Shaping a minibinder against a DinB-like protein

Our target is a DinB-like domain-containing protein from Cyclobacterium, and this sequence may represent just one domain of it: METTKGPKFPLPKEYPLFYKGYIDLVAEKDLKTLSLAQEQFVKNLFGNLTTEKALLSYETNKWSFNELLGHIIDTEKIMHFRALSISRGEKSDFPGFDQDNYVKTAAFNAQPIDKLLDTFLLHRKLLWNFIEAIPEDQINNIGSVDAKPMSLSALLYIIFGHMEHHISIIKNYYLSL

The site is built from helices and loops. On the target, one stretch carries L17, F18 and Y22, a loop carries G96 through D98, and H71, H162, H165 and H166 form a cluster of histidines. Another loop runs through N61, K62 and W63, while D146 and K148 add charges.

We start from this 73-residue minibinder: MLFRFLQKLAEFVEERGDEEALEMVLEMLFDADNGQGDFTEEERELMRRIMKAMREEGEATEEAEEVARELGV

This is the structural model for those sequences.
């Protein structure tokens, strides 16, 4: 039987500590099962938003639904690219990114919410095709992000923990809109 | 800018072993991951203290100073 073990839960030395909150949200979780549940939540919520509601936020200067989903897409693409490169043995340091400026620059509010949703779902398919193809001896590779260690397994846990963080924000602040 | 700013504050206090400040900055950073919001006065005073230390140690970048000015810290 050839099985691919899932990524081990990362140790704090494997990532910048400001990601710890995201990683801890999904400790002890089966990431594939969690990903499917996340995709269903996002599909049900964003697939039923009107264009008008997709532009709302619960507070001045907080992101709209469009901006929140766009931010999630940006983050998952960047983490996916880092994970790809690290799995290939990349030793070079990756820069951090200014997520606030990305949301400002991207103009997500000018995009249809159904196109953002489609993009998210398509990217999750690409992501899982990549994850399931990672050779077992690469799953524990460690690279460098923002001049700090970053393991492949940490990047994967960050992707799903980051979505759990935003699902919590949505449930607490966005569903009454 | 705000999220990167808070990341830099967290790194600064982590490297210096200020566990109480680190915990507070990590909470602020986690709460800022959906756009800019208001900070409490306690949070602003913490940011002022950290920025003062960063300036004294030559660690305050131009980008950090820009955000600090916008926040009044």
């Amino acid at each position: 039987m050839e099985t691919t073990k899932g990524p081990k839960f990362p140790l704090p030395k494997e990532y910048p500590l400001f990601y710890k909150g995201y990683i801890d949200l999904v400790a002890e979780k089966d990431l594939k099962t969690l990903s499917l549940a996340q995709e269903q939540f996002v599909k049900n919520l964003f697939g039923n938003l009107t264009t008008e509601k997709a532009l709302l936020s619960y507070e001045t200067n907080k992101w709209s639904f469009n901006e929140l989903l766009g931010h999630i897409i940006d983050t998952e693409k960047i983490m996916h690219f880092r994970a790809l490169s690290i799995s290939r043995g990349e030793k070079s340091d990756f820069p951090g990114f200014d997520q606030d400026n990305y949301v400002k620059t991207a103009a997500f509010n000018a995009q249809p919410i159904d196109k953002l949703l489609d993009t998210f779902l398509l990217h999750r398919k690409l992501l899982w095709n990549f994850i399931e193809a990672i050779p077992e001896d690469q799953i524990n590779n460690i690279g460098s992000v923002d001049a700090k260690p970053m393991s492949l397994s940490a990047l994967l846990y960050i992707i799903f923990g980051h979505m759990e963080h935003h699902i919590s924000i949505i449930k607490n602040y966005y569903l009454s809109l | 800018m705000l999220f990167r700013f808070l990341q830099k504050l967290a790194e600064f206090v982590e490297e210096r072993g200020d566990e109480e400040a680190l915990e507070m900055v990590l909470e602020m950073l986690f709460d800022a991951d959906n756009g800019q919001g208001d900070f409490t006065e306690e949070e602003r005073e913490l940011m002022r203290r950290i920025m003062k230390a960063m300036r004294e140690e030559g660690e305050a970048t131009e980008e950090a100073e820009e955000v600090a000015r916008e926040l009044g810290v």

It meets the target through its first two helices and the loop after them. Each step mutates the best design so far and is compared with it. Every structure and binding outcome here is predicted, and none is measured.

We begin in the binder's first helix with F3M/R4K. F3 rests against the target's Q99, while R4 lies along G96, F97 and D98 and forms a salt bridge with D146. Computed binding goes down sharply, so we keep the starting design. M3 holds the same contacts as F3, but K4 touches only D98. Lysine preserves the charge, yet it may lack the reach and flat face that arginine offers here. The methionine could share the blame.

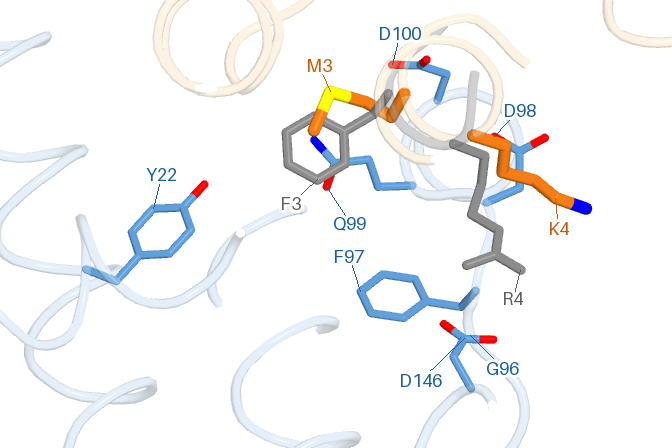
R4K and F3M near the target's G96 to D100 and D146, with old side chains in gray, new ones in orange and target residues in blue. Dashes in these pictures mark polar contacts in a single prediction; the text goes by what most predictions agree on, which may be fewer bonds.

Now take F30V/D33K. In the binder's second helix, F30 covers the target's G21, Y22, L25 and H165. In the loop beyond, D33 hydrogen-bonds to the target's Y22, H71, Q99, H162 and H166. The result is a large predicted loss, and we discard the pair. The variant cannot be placed on the target with confidence, so we have no new contacts to read. Plausibly, a long, positive lysine cannot stand in for a short carboxylate among those partners, though valine also removes bulk.

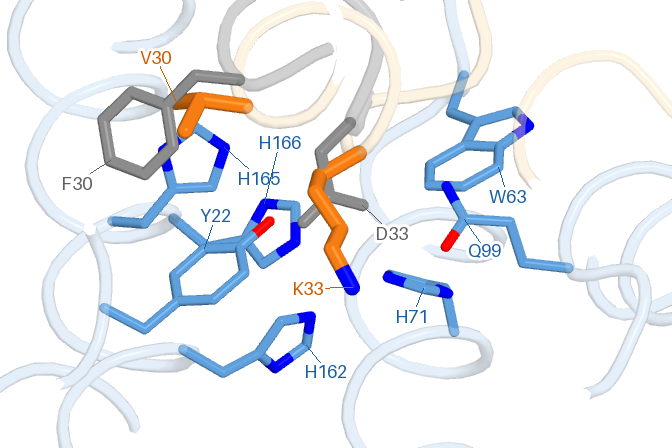
D33K and F30V with the target's Y22, H71, Q99, H162, H165 and H166.

Next is F3Y/L29G. Binder F3 sits against the target's Q99, and L29, in the second helix, leans on the target's F18. This pair is predicted to strengthen binding, and we carry it forward. Y3 keeps Q99, reaches F18 and hydrogen-bonds to Y22, while G29 hardly meets the target. The binder's Q7 also gains a hydrogen bond to Y19, and A10 settles against F18. Removing the leucine may make room for the tyrosine, although we cannot divide the credit.

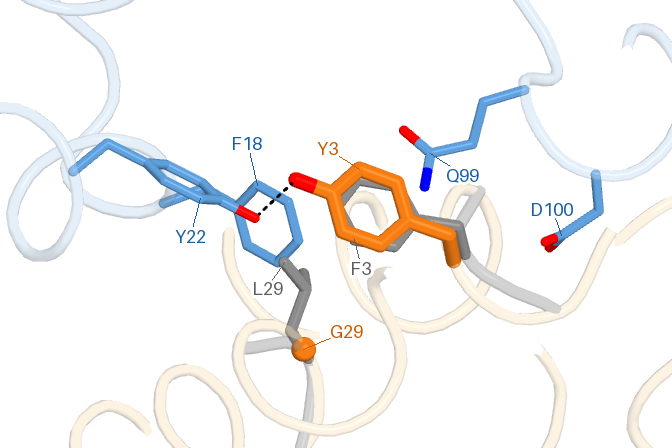
F3Y and L29G beside the target's F18, Y22, Q99 and D100.

On that design we try E11S/L26I/Q36A. The binder's E11, in the first helix, touches the target's K148 but also sits near the negative D146. L26, in the second helix, contacts L17 and F18, and Q36, in the loop, pairs its backbone with that of N61. The variant comes out ahead in the prediction and becomes the best design so far. S11 removes the like-charge pairing, I26 keeps both hydrophobic partners, and A36 adds a backbone hydrogen bond to K62. Relief of repulsion is a reasonable guess, and the gain comes despite a lost salt bridge between the binder's K8 and D146.

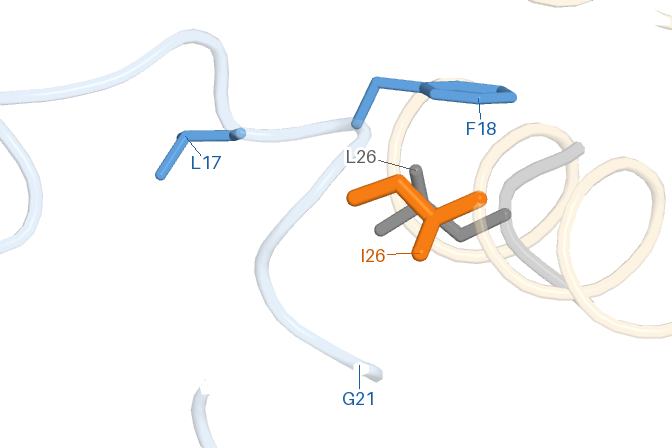
L26I against the target's L17, F18 and G21.

What about Q7E/D38V? Binder Q7 touches the target's F18 and hydrogen-bonds to Y19, and D38, in the loop, lies near the target's similarly charged E59. Computed binding stays about level, and neither mutation is kept. E7 retains the glutamine's contacts but brings a negative charge near D146, while V38 removes the repulsion with E59. We may have traded one unfavorable pairing for another, or neither may matter much.

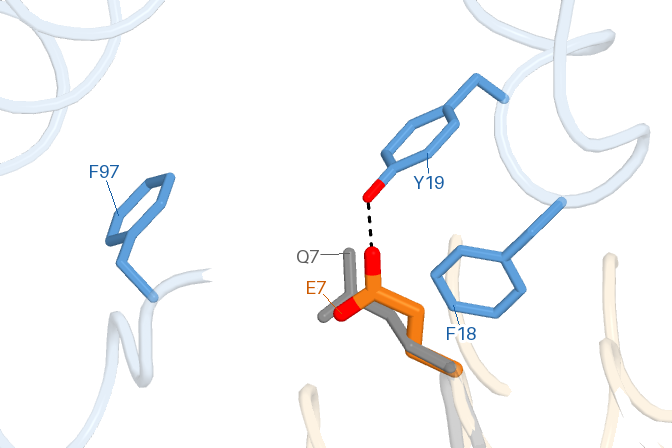
Q7E with the target's F18, Y19 and F97.

We turn to E14Y/N34Y. E14, in the binder's first helix, lies against the target's L17, hydrogen-bonds to its backbone and forms a salt bridge with K148. N34, in the loop, hydrogen-bonds to the target's Y58 and Y174 and pairs backbones with W63. These mutations are predicted to diminish binding greatly, and we drop them. Y14 still touches L17, and Y34 lies against Y58, K62 and I169, but the polar links at both positions are gone. Aromatic bulk appears to be a poor exchange for them.

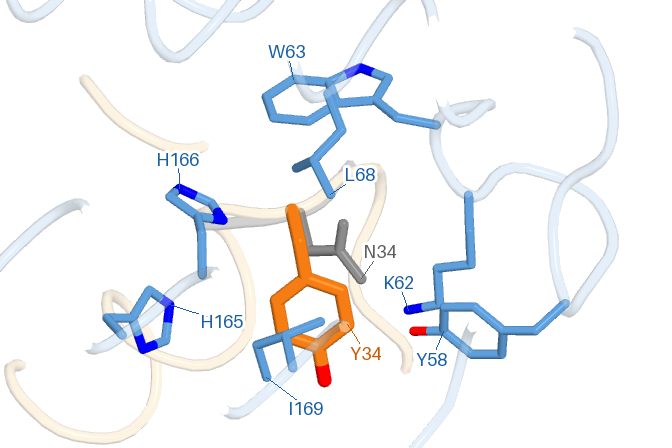
N34Y among the target's Y58, K62, W63 and I169.

Consider R4H/E14R/A36P. Binder R4 touches the target's G96 and pairs with D146, E14 engages L17 and K148, and A36 makes backbone hydrogen bonds to N61 and K62. This variant falls far behind in the prediction and is set aside. H4 loses the salt bridge. R14 loses the bond to L17 and puts a positive charge beside K148. P36 touches N61 without either backbone bond, and proline has no amide hydrogen to donate. Any of these could contribute.

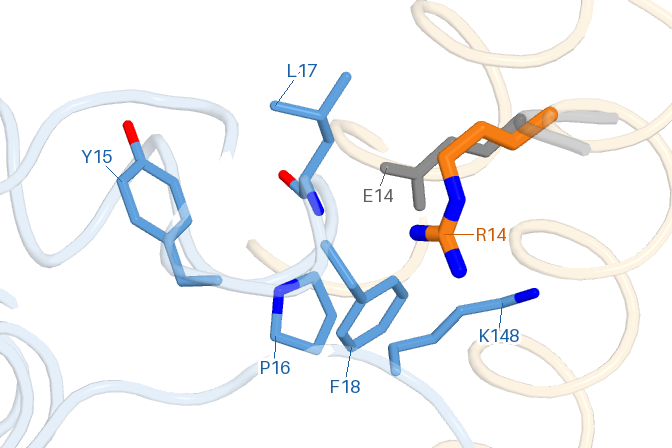
E14R near the target's L17, F18 and K148.

The next step is A10K/D33I. A10, in the binder's first helix, sits against the target's F18, and D33 is bonded into the histidine cluster and to Y22 and Q99. Computed binding goes down steeply, so we keep neither. The prediction gives no dependable placement for this variant. Isoleucine has no side-chain atoms that can hydrogen-bond, and lysine may crowd F18, but both explanations are inferences from the earlier structure.

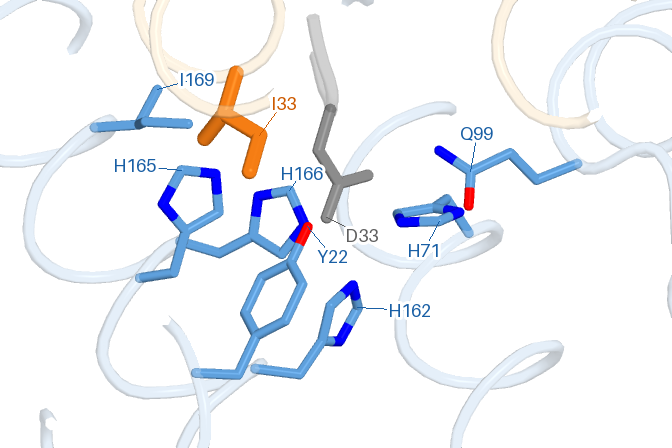
D33I, with the variant overlaid on the earlier design's pose, among the target's Y22, H71, Q99, H162 and H166.

Now we try Y3F/G35N. Binder Y3 contacts the target's F18 and Q99 and hydrogen-bonds to Y22, while G35 only brushes the loop from N61 to W63. We get a predicted loss, and the best design so far stands. F3 keeps F18 and Q99 but has no hydroxyl for Y22. N35 bonds to the backbone of N61 and touches W63, yet the binder's neighboring N34 loses its backbone pairing with W63. The hydroxyl may matter, and so may glycine's freedom to bend the loop.

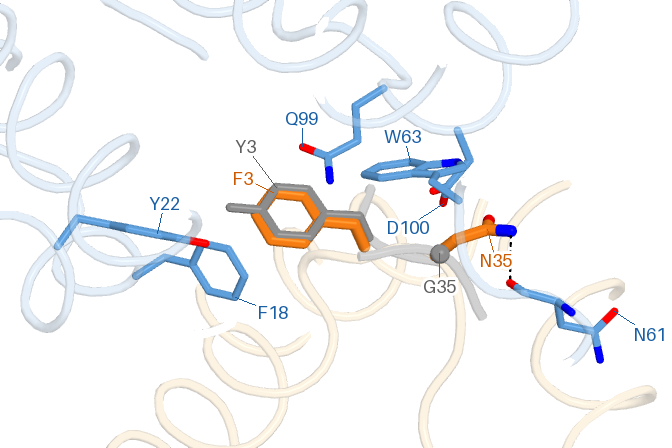
Y3F and G35N with the target's F18, Y22, N61, W63 and Q99.

Then comes Y3L/F30Y. Again binder Y3 starts against the target's F18, Q99 and Y22, and F30 covers G21, Y22, L25 and H165. The pair is predicted to weaken binding and is not kept. L3 gives up the hydrogen bond to Y22, and Y30 finds no new partner. Nearby, the binder's D33 loses side-chain bonds to Q99 and H166, though it gains a backbone bond to H166. The missing hydroxyl at position 3 fits the previous step, but the disturbance around D33 could also count.

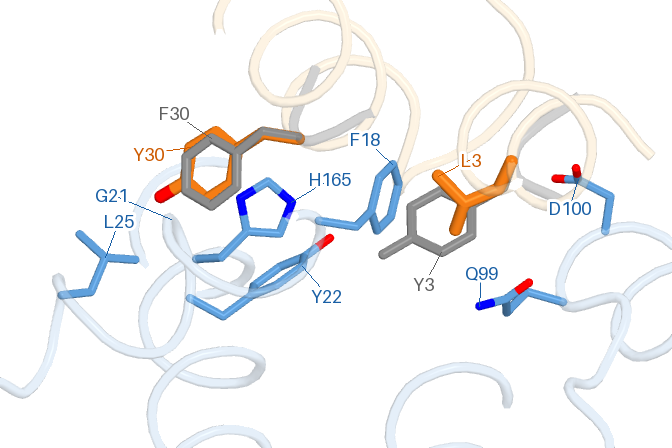
F30Y and Y3L by the target's F18, G21, Y22, L25, Q99 and H165.

Let us look at F30L/G37P. Binder F30 spans that same patch and makes a backbone hydrogen bond to the target's H165, while G37, in the loop, just grazes K62. Computed binding goes up, and we adopt both mutations. L30 lets go of L25 but keeps G21, Y22 and H165, and P37 remains at the fringe. The binder's D31 gains a backbone bond to K62 as A36 loses one. The contacts offer no clear explanation. Leucine may fit more comfortably, or proline may steady the loop.

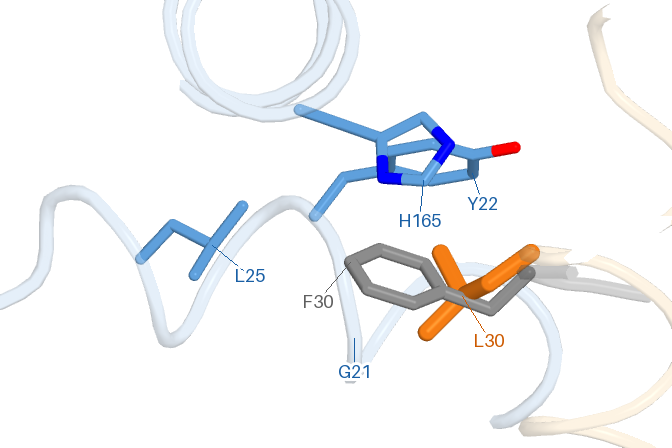
F30L against the target's G21, Y22, L25 and H165.

From there we test E14I/V25I/G29S. Binder E14 touches the target's L17 and bonds to its backbone, while V25 and G29, in the second helix, make only glancing contact around F18. This variant comes out behind in the prediction, so we leave it. I14 touches L17 without the hydrogen bond, I25 finds no lasting partner, and S29 now meets F18. Meanwhile the binder's L6 leaves F18, and I26 leaves L17. The lost bond may be costly, and even serine may crowd position 29.

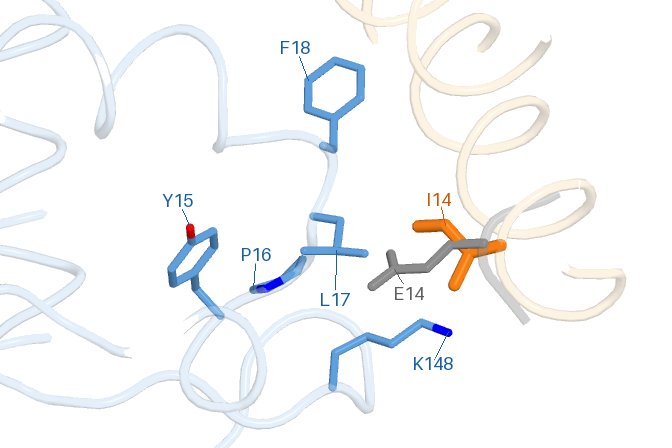
E14I beside the target's L17, F18 and K148.

Next we have R4D/L30A. Binder R4 lies along the target's G96 to D98 and pairs with D146, and L30 covers G21, Y22 and H165. The predicted loss is large, and both mutations are dropped. D4 abandons that loop and sets a negative charge near D146. A30 keeps only its backbone bond to H165, and the binder's D33 loses a hydrogen bond to H166. Charge reversal and the loss of hydrophobic cover are both likely contributors.

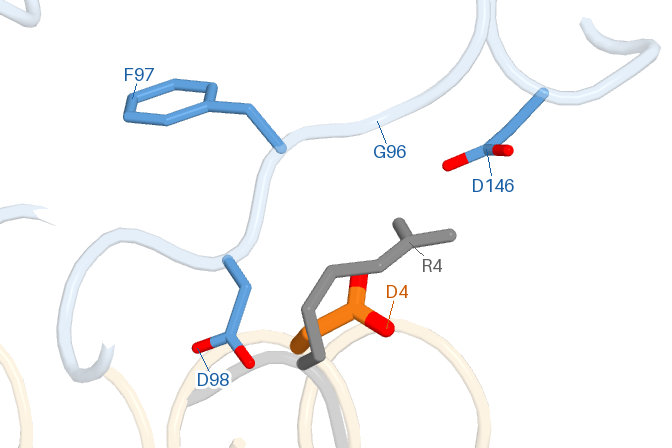
R4D with the target's G96, F97, D98 and D146.

Take E14L/D33E. Binder E14 holds the target's L17, and D33 bonds to Y22, H71, Q99, H162 and H166. Together the mutations are predicted to weaken binding greatly, and we keep neither. L14 scarcely reaches L17. E33 preserves the charge and most of the bonds, but no longer hydrogen-bonds to H166, and it presses against Y22 and H165. The pocket may be too tight for an extra methylene, though the change at position 14 could explain part of the drop.

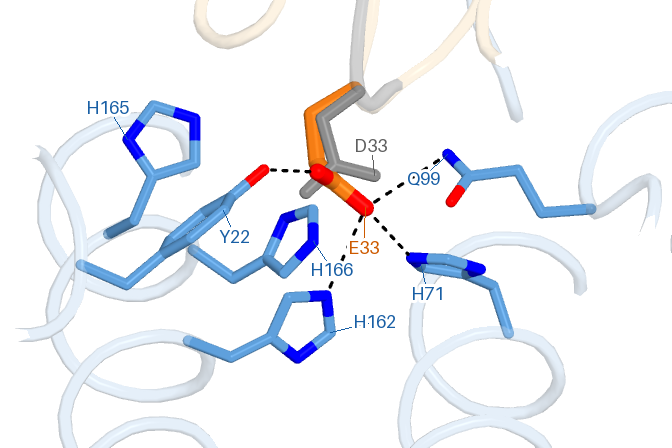
D33E among the target's Y22, H71, Q99, H162, H165 and H166.

We also try I26L/A36N. Binder I26 contacts the target's L17 and F18, and A36 pairs its backbone with N61. Computed binding goes down, and the best design so far is unchanged. Both new residues keep those same contacts, so the local picture explains little. The binder's N34 does lose its hold on K62 while picking up I169 and Y174, which suggests a shift in the loop.

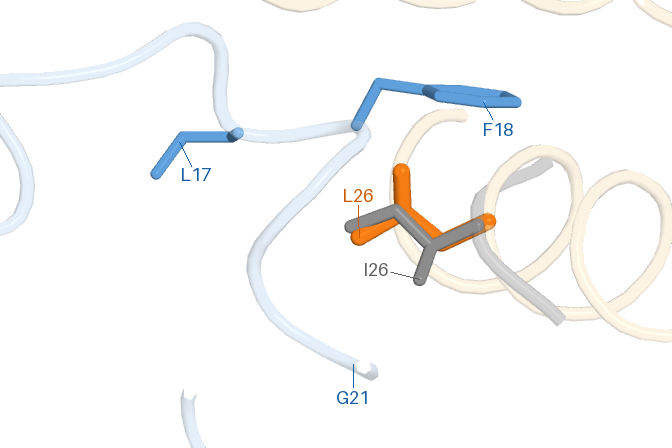
I26L with the target's L17, F18 and G21.

The best design overall therefore carries F3Y/E11S/L26I/L29G/F30L/Q36A/G37P. It has a confidently modelled interface and shows a large predicted gain over the start. Here is its sequence: MLYRFLQKLASFVEERGDEEALEMVIEMGLDADNGAPDFTEEERELMRRIMKAMREEGEATEEAEEVARELGV

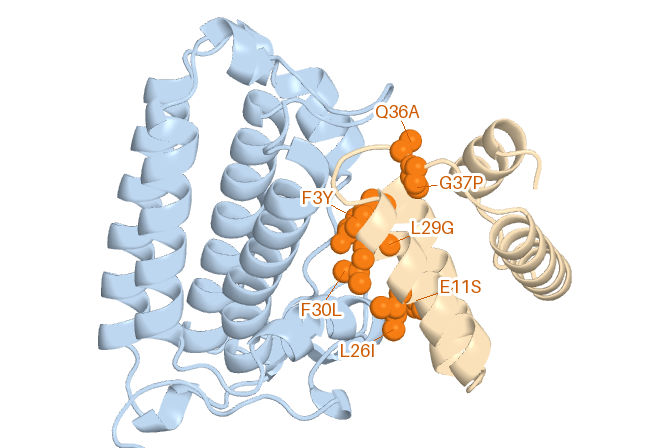
The whole final complex, with the target in pale blue, the binder in pale orange and side chains that differ from the start as orange spheres.

So what does this target want from a binder? Our mutations always came in groups, so we are reading patterns. The predictions favor a short carboxylate, D33, in the target's histidine cluster, and R4 lying along the target's G96 loop toward D146. Every variant that replaced either came out far behind, even when it kept the charge. They also favor a tyrosine at binder position 3 to bond with the target's Y22, and a glutamate at 14 to bond with the backbone of L17.

Around the target's L17 and F18, the predictions favor close hydrophobic contact from binder L6, A10 and I26, with little bulk at 29. At position 30 they favor a medium hydrophobe such as leucine over G21, Y22 and H165. In the binder's loop, they favor a compact, polar N34, glycine at 35 and alanine at 36, following the target's backbone from N61 to W63, with proline accepted at 37. They argue against reversing charges near the target's D146 or K148, stripping position 30 down to alanine, and trading well-placed hydrogen bonds for bulk.